Tuning a minibinder against 2,3-dihydroxybenzoate-2,3-dehydrogenase

An exposed strand edge poses a double chemical problem: its backbone needs hydrogen-bond partners, while the nonpolar side chains around it need shelter from water. Here a 71-residue minibinder meets such a site on 2,3-dihydroxybenzoate-2,3-dehydrogenase from Gammaproteobacteria.

The target sequence, which may be one domain of the enzyme: MDVADAAQVAQVCQRLLAETERLDVLVNAAGILRMGATDQLSKEDWQQTFAVNVGGAFNLFQQTMNQFRRQRGGAIVTVASDAAHTPRIGMSAYGASKAALKSLALSVGLELAGSGVRCNVVSPGSTDTDMQRTLWVSDDAEEQRIRGFWRAV

The starting binder: SNSNAKILLFPYDLTDPDQVEGLAKALKMLAKELGISDEAIKAVIKNIYDGVKDDPEQLKGFYEMIEKLGQ

Backbone model:
């Protein structure tokens, strides 16, 4: 499924939700990485990065938030990145998109808070998101060291 | 899809190290913080494996995810 395609997301989600009376957990790990210096990155790579990493999450939230509200419970886990916080050469679009994703996921969490729905953001290699970390992630040390060494390989 | 699984996992690329670590952290959270049963977690892991078992690059990421999950 292409999460950037809102029609595909709607079709898949409608089929899945018709087969179940309850959705206990939604995990969104969607993401693409397009490398490039900011002044050399193509417009297509920039647009596709945001379409997948932000637009995909938006499409998933639009198709699932009402189900979570109706059932008054469940959890949403969104996989962001410490690239939103720790800049790296060639990752400006990715980092910007993951910062936008975190902001979107936190807003959805606020909108669902009165319904008993838990919304969490997990940021590999990051400690910059205290609110979701305080409630849902107990092992902060594992997040912090991943970012520094992915490039070595 | 399995309507009785009650878990919806969307989508992943296990050649991306952030997604490998992110999924491992998400699965730990489901088990330890959100009280999702071991059977449901194993079903999710099997679903991921079945989706990637024929792609060597993705399968490498899957085993890295499992290793991190065991930590």
């Amino acid at each position: 499924m292409d999460v950037a395609d809102a029609a595909q997301v709607a079709q898949v989600c409608q089929r899945l939700l018709a087969e179940t009376e309850r959705l206990d957990v939604l995990v969104n790990a969607a993401g693409i990485l397009r490398m490039g210096a900011t002044d050399q990155l193509s417009k297509e790579d920039w647009q596709q990065t945001f379409a997948v990493n932000v637009g995909g999450a938006f499409n998933l939230f639009q198709q699932t938030m009402n189900q979570f509200r109706r059932q008054r419970g469940g959890a949403i886990v969104t996989v962001a990145s410490d690239a939103a916080h720790t800049p790296r050469i060639g990752m400006s679009a990715y980092g910007a998109s993951k910062a936008a994703l975190k902001s979107l996921a936190l807003s959805v969490g606020l909108e669902l808070a009165g319904s008993g729905v838990r919304c969490n953001v997990v940021s590999p290699g990051s400690t910059d998101t205290d609110m979701q970390r305080t409630l849902w992630v107990s092992d902060d040390a594992e997040e912090q060291r991943i970012r520094g060494f992915w490039r070595a390989v | 899809s399995n309507s009785n699984a009650k878990i919806l996992l969307f989508p992943y690329d296990l050649t991306d190290p952030d997604q490998v670590e992110g999924l491992a952290k998400a699965l730990k959270m489901l088990a330890k913080e959100l009280g999702i049963s071991d059977e449901a977690i194993k079903a999710v892991i099997k679903n991921i494996y079945d989706g990637v078992k024929d792609d060597p690059e993705q399968l490498k990421g899957f085993y890295e995810m499992i290793e991190k999950l065991g930590q």

Structures and outcomes are computed rather than measured, with each effect judged by comparing predicted interfaces.

At the start, the binder strand from K6 to P11 pairs with the target backbone between D24 and A30. The binder's first helix lies alongside, reaching target S81, Y94 and the stretch from R118 to P124. Each step applies script-chosen mutations to the template, meaning the best design so far. All mutations are in the binder.

Step 1, K6R+L9F, is predicted to be neutral. Arginine keeps the backbone hydrogen bonds to target D24 and V25, adds one to T20 and touches R22. Phenylalanine covers target V27 as leucine does. The added contacts bring no net advantage, and the starting design remains the template.

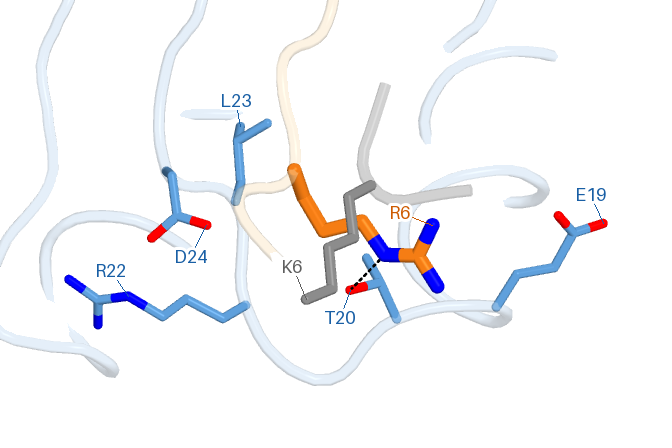
K6R near target T20, R22 and D24, with the old side chain gray, the new one orange and target residues blue. Each close-up shows one of several predicted models, with close polar atoms joined by dashes; the discussion ignores those that don't recur across predictions.

Step 2, G22M+Q71N, ranks far lower, and the binder can no longer be placed reliably. In the template, G22 sits just within reach of target V79, V122 and P124, while Q71 makes no lasting contact. Methionine probably crowds a spot where the helix approaches closely, although the mutations are not tested separately.

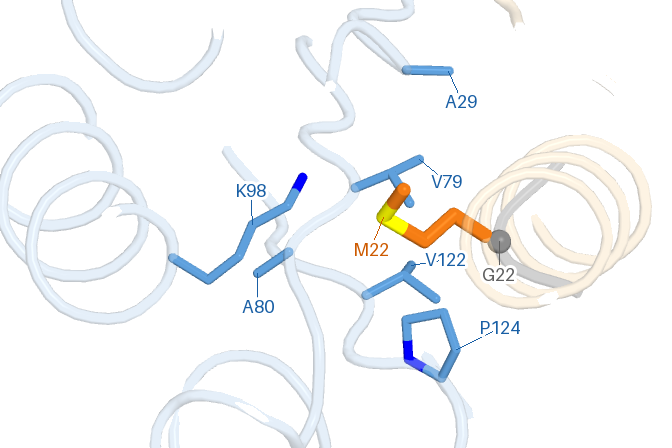
G22M, overlaid on the earlier pose, among target V79, V122 and P124.

In step 3, S3P leaves the ranking unchanged. Neither serine nor proline engages the target from this loop near the N terminus. The binder resettles and its D18 rests against target Y94, without evident benefit.

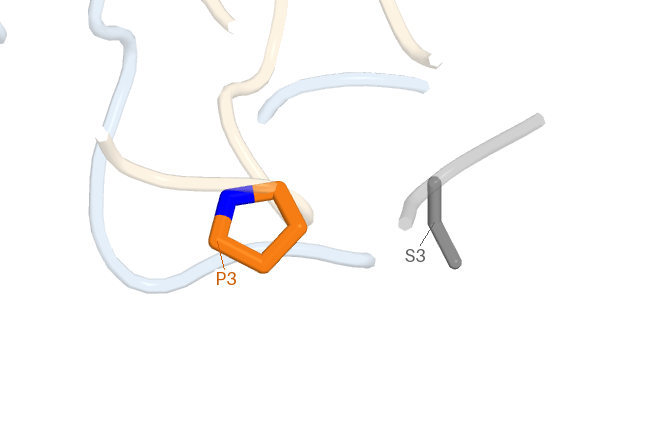
S3P, with the old binder overlaid on the new pose and no target residue close enough to draw.

Step 4, K6M+L8A+E33W, performs on a par with the template. Alanine keeps the strand pairing but gives up leucine's contacts with target L16, L23 and L26. Methionine now reaches target L16, T20 and L23, perhaps compensating by covering part of the same nonpolar patch. On the helix, tryptophan replaces an unengaged glutamate, meeting target R133 and making a backbone hydrogen bond with R118.

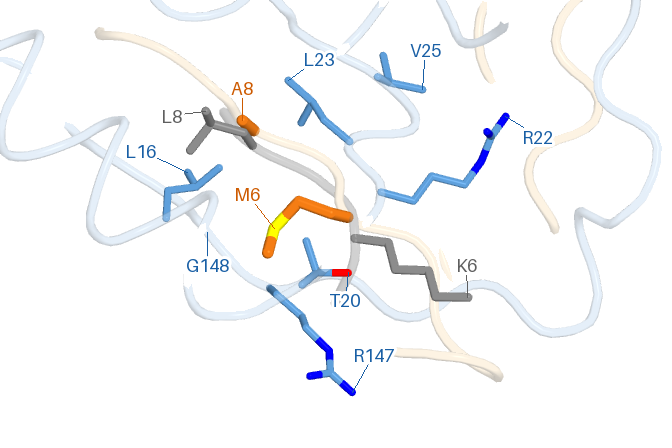
K6M and L8A beside target L16, T20, L23 and V25.

Y12H, in step 5, is predicted to be neutral. Either ring only grazes target A29 from the loop after the strand, so there seems little to gain or lose in this pose. Nearby, binder F10 trades target L16 for L26.

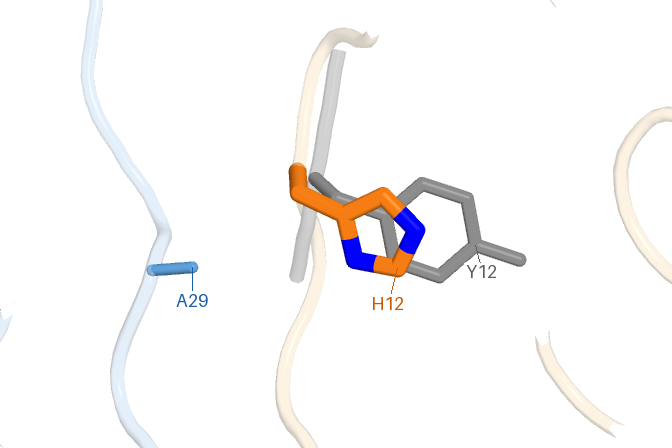
Y12H next to target A29.

Step 6, P11I, outperforms the template in silico by a large margin and is carried forward. Proline, at the end of the strand, contacts target V3 and A30. Isoleucine instead lies against target R147 and F149 and pairs its backbone with R147. Binder F10 takes over the backbone bond to target A30, and binder Y12 settles against that residue, while binder Q19 loses its bond to target G31. Unlike proline, isoleucine has a backbone NH and favors extended strands, which plausibly lets the binder strand engage target segments on both sides.

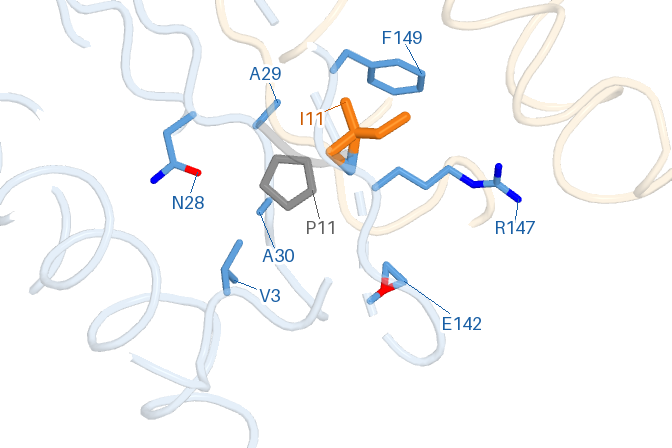
P11I among target V3, A30, R147 and F149.

Step 7, A5S+E33L, ranks lower than this new template. Serine loosens the loop's contact with target D24. Leucine preserves the backbone bond with target R118 but loses the salt bridge that E33 now makes with target R133. Either loss could be responsible.

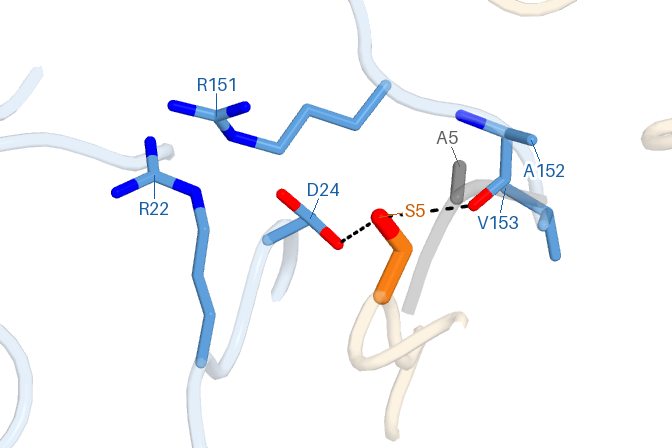
A5S near target D24 and A152, with the old binder overlaid on the new pose.

In step 8, K6F makes no appreciable difference to the ranking. Phenylalanine loses lysine's contacts with target W150 and A152 but retains T20 and the backbone bonds to D24 and V25. With arginine and methionine also tolerated, position 6 appears to contribute mainly through its backbone.

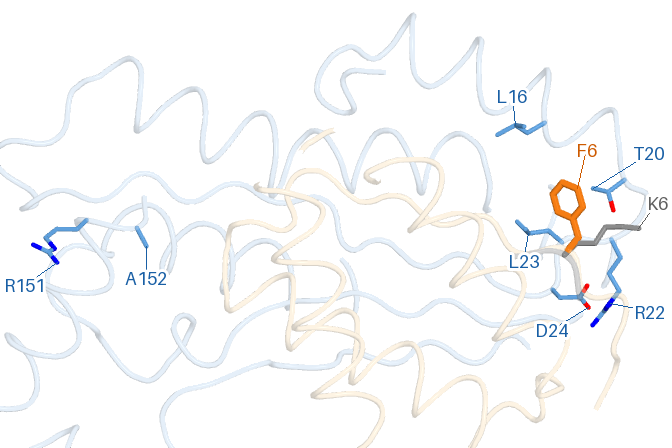
K6F beside target T20, D24 and A152.

Step 9, A26Y, is predicted to be strongly deleterious, leaving no trustworthy placement for the binder. The alanine faces target V27, V77, V79 and V122 from the first helix, touching them only lightly. Light contact need not mean spare room: a tyrosine ring is probably too large to fit between helix and sheet.

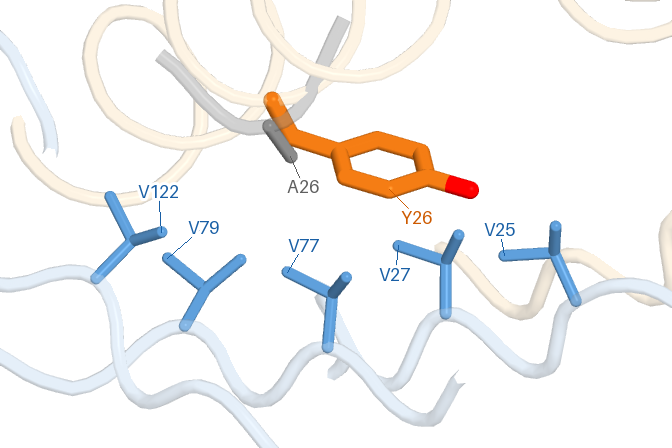
A26Y among target V27, V77, V79 and V122.

S3P+L8F+L9A, step 10, underperforms badly in silico. In the template, L8 pairs with target V25 and V27 and contacts L26 and W150, while binder L9 covers target V27 and pairs with F149. Afterwards, phenylalanine merely brushes V25, alanine brushes V27, and proline loses serine's faint contact with target V153. Since S3P alone is neutral earlier, the strand mutations are the likelier cause, through a rigid ring at 8, lost bulk at 9, or both.

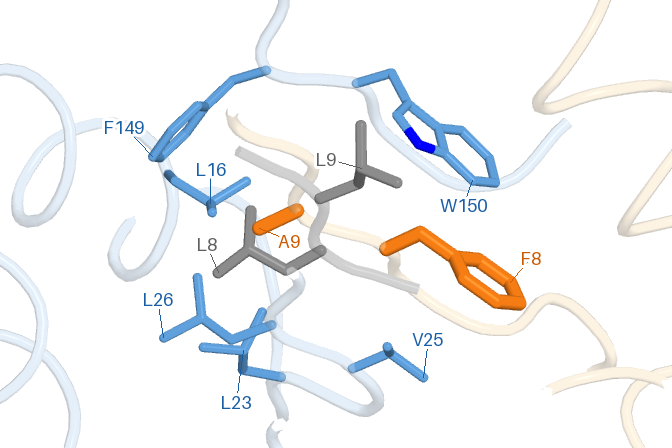
L8F and L9A near target V25, L26, F149 and W150, with the old binder overlaid on the new pose.

Step 11, L8M+Y12Q+L30M, ranks higher and becomes the template. M8 preserves the strand pairing, and its side chain moves from target L26 and W150 to C13, L16, L17 and L23. A flexible, unbranched chain may suit this nonpolar patch. Q12 keeps only target A30 from tyrosine's broad footprint, and M30 stays on target V25 but leaves V27 in this model. The new reach of M8 is an appealing explanation, but its contribution is not isolated.

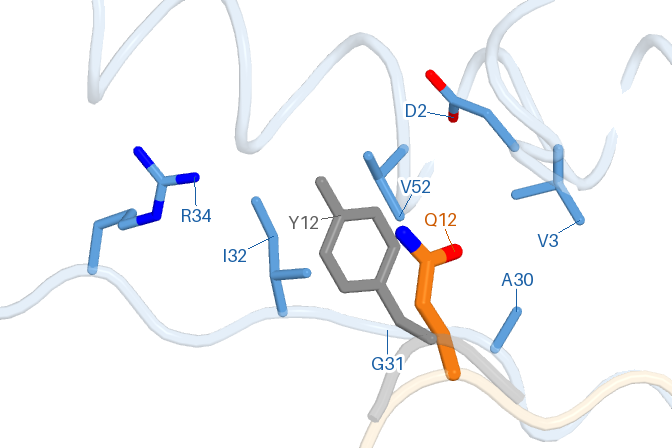
Y12Q beside target A30, G31, I32 and V52.

Step 12, Q19I+K25M, is predicted to be beneficial, and both helix mutations join the template. Glutamine's hydrogen bond to the target A29 backbone and its contact with G31 give way to isoleucine resting on A29. Methionine touches target V122 and P124 just as lysine does, but without a charge, and binder D18 gains contact with target S81. A more hydrophobic helix face may be cheaper to bury here, though the credit belongs to the pair.

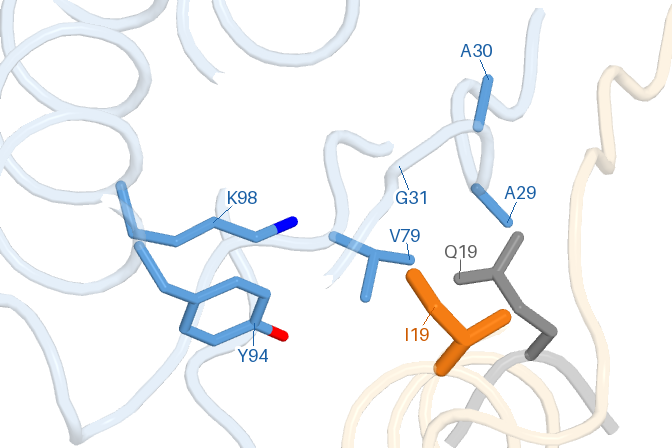
Q19I near target A29, A30 and G31.

In step 13, S1E ranks lower. Neither residue holds on to the target from the N terminus. The binder's placement changes, but the contacts do not explain the loss.

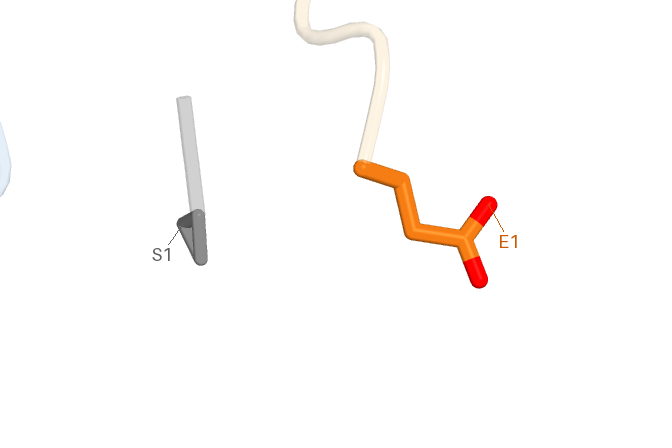
S1E, with the old binder overlaid on the new pose and no target residue within drawing range.

Step 14, M29L+K68Y, ties with the template. Leucine covers target V77 and N120 as methionine does, a conservative exchange, and position 68 in the third helix stays unengaged. Elsewhere the binder picks up contacts with target W150 and R151, while its L23 leaves target A29.

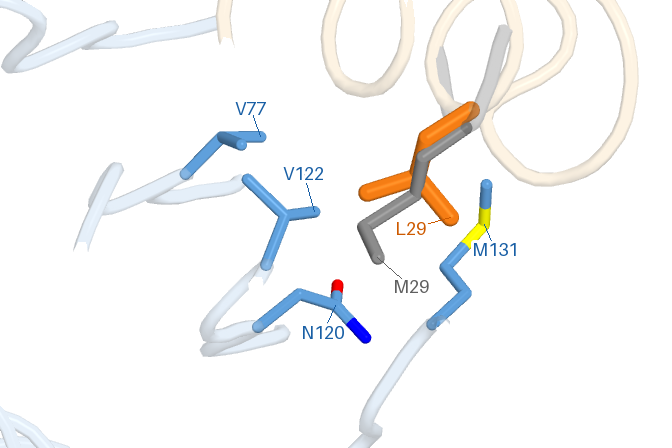
M29L against target V77, N120 and V122.

I36V, in step 15, is predicted to be neutral. The shorter loop side chain nearly loses touch with target V25, while binder F10 gains target V3. Full contact from position 36 seems dispensable.

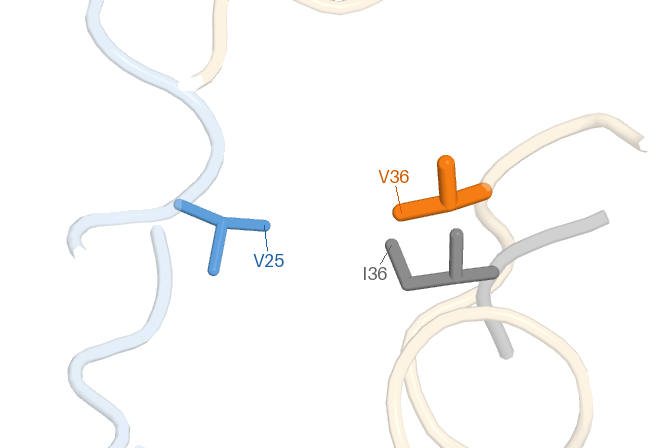
I36V beside target V25.

Step 16, T15S, ranks level with the template. Both small hydroxyl side chains sit in the loop before the first helix without a persistent target partner, so removing the methyl group probably changes little.

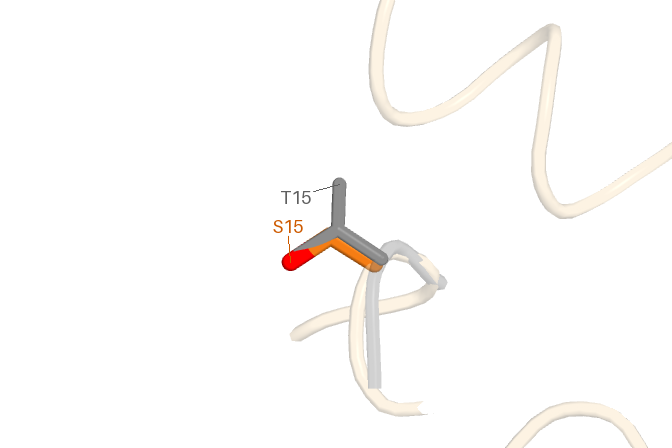
T15S, with no target residue near enough to show.

Step 17, K28S+E39N+V52I, underperforms in silico. Positions 28 and 52 are off the interface before and after, and asparagine loses only glutamate's glancing contact with target Q144. As the binder readjusts, its M29 and M30 lose their template contacts with target V77 and V27, while its Q12 and A26 gain target G31 and V77. An indirect effect on helix seating is possible, but no single mutation can be blamed.

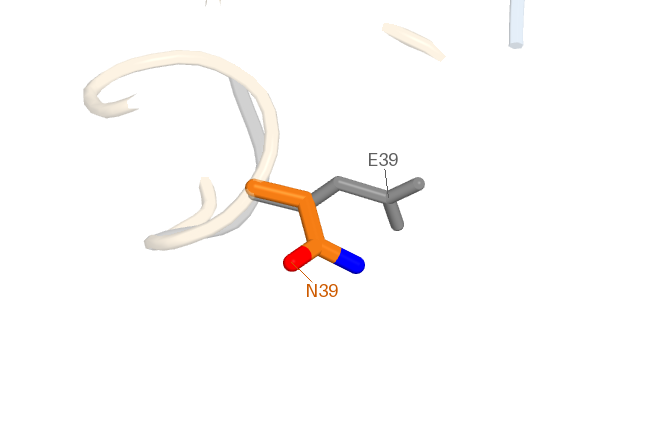
E39N, with the old binder overlaid on the new pose and no target residue close enough to appear.

In step 18, M29L+E33D+K68Y is predicted to be neutral. Leucine keeps target N120 but this time loses V77. Aspartate maintains the backbone hydrogen bond with target R118, and position 68 again finds no partner. This end of the helix seems to accept conservative changes.

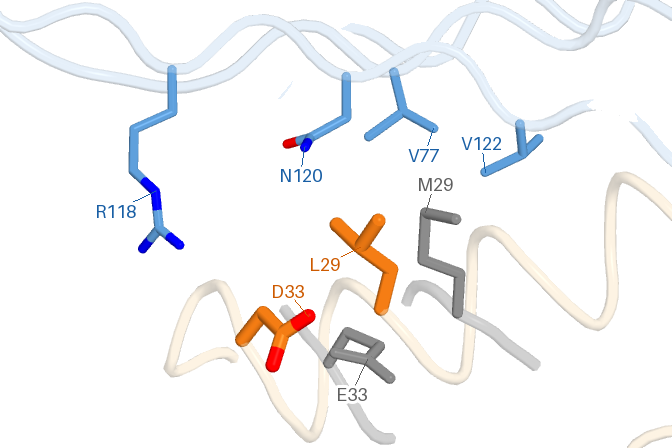
M29L and E33D near target V77, R118 and N120.

Step 19, G51W, ranks about the same as the template. Neither residue makes a sustained target contact from the second helix, so the large ring presumably has room without adding to the interface.

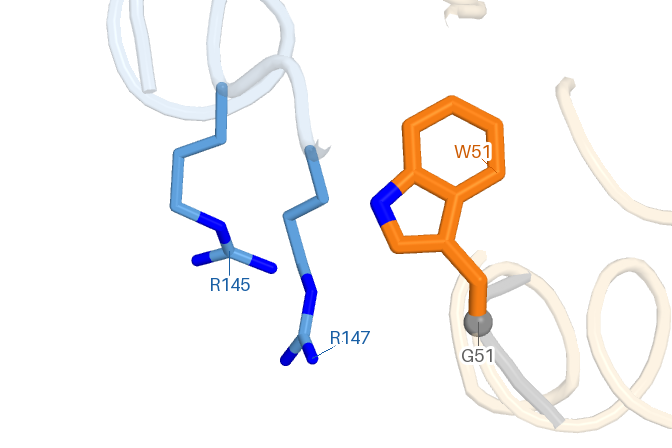
G51W with target R145 and R147, the old binder overlaid on the new pose.

The best design is the template from step 12, carrying L8M+P11I+Y12Q+Q19I+K25M+L30M. It ranks far higher than the start, and its interface is predicted with confidence.

Its sequence: SNSNAKIMLFIQDLTDPDIVEGLAMALKMMAKELGISDEAIKAVIKNIYDGVKDDPEQLKGFYEMIEKLGQ

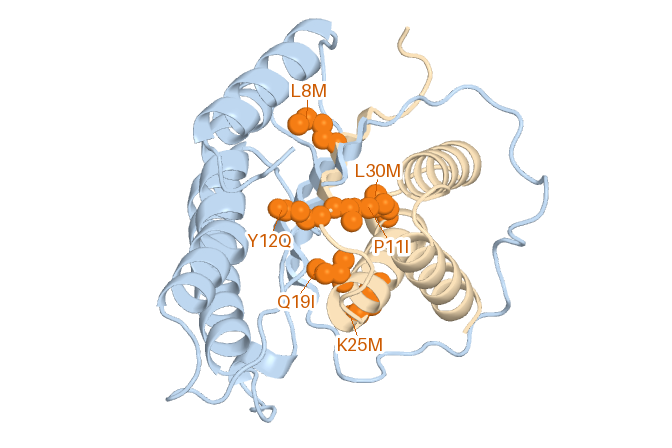
The final complex, with the target pale blue, the binder pale orange and side chains that differ from the start as orange spheres.

The predictions favor a binder whose strand, at positions 6 to 10, pairs with target D24 to A30 on one side and with the segment around F149 on the other. The clearest single gain comes from isoleucine in place of proline at 11, although I11 is not itself among the final contacts. Position 6 accepts varied side chains. The favored strand has methionine at 8 toward target C13, L16 and L23, a sizeable hydrophobic residue at 9 over target V27, and phenylalanine, never varied, at 10 against target M1, L26 and L60.

On the first helix, the predictions favor isoleucine at 19 together with methionine at 25, facing target A29, V122 and P124, and accept leucine or methionine at 29 and 30. Binder D16 and D18, also unvaried, supply the polar contacts: both bond to target Y94, and D18 adds S81 and a salt bridge with R88. Positions 22 and 26 are best kept small. The main changes to avoid are tyrosine at 26 and, judging from combined mutations, methionine at 22 or phenylalanine at 8 paired with alanine at 9.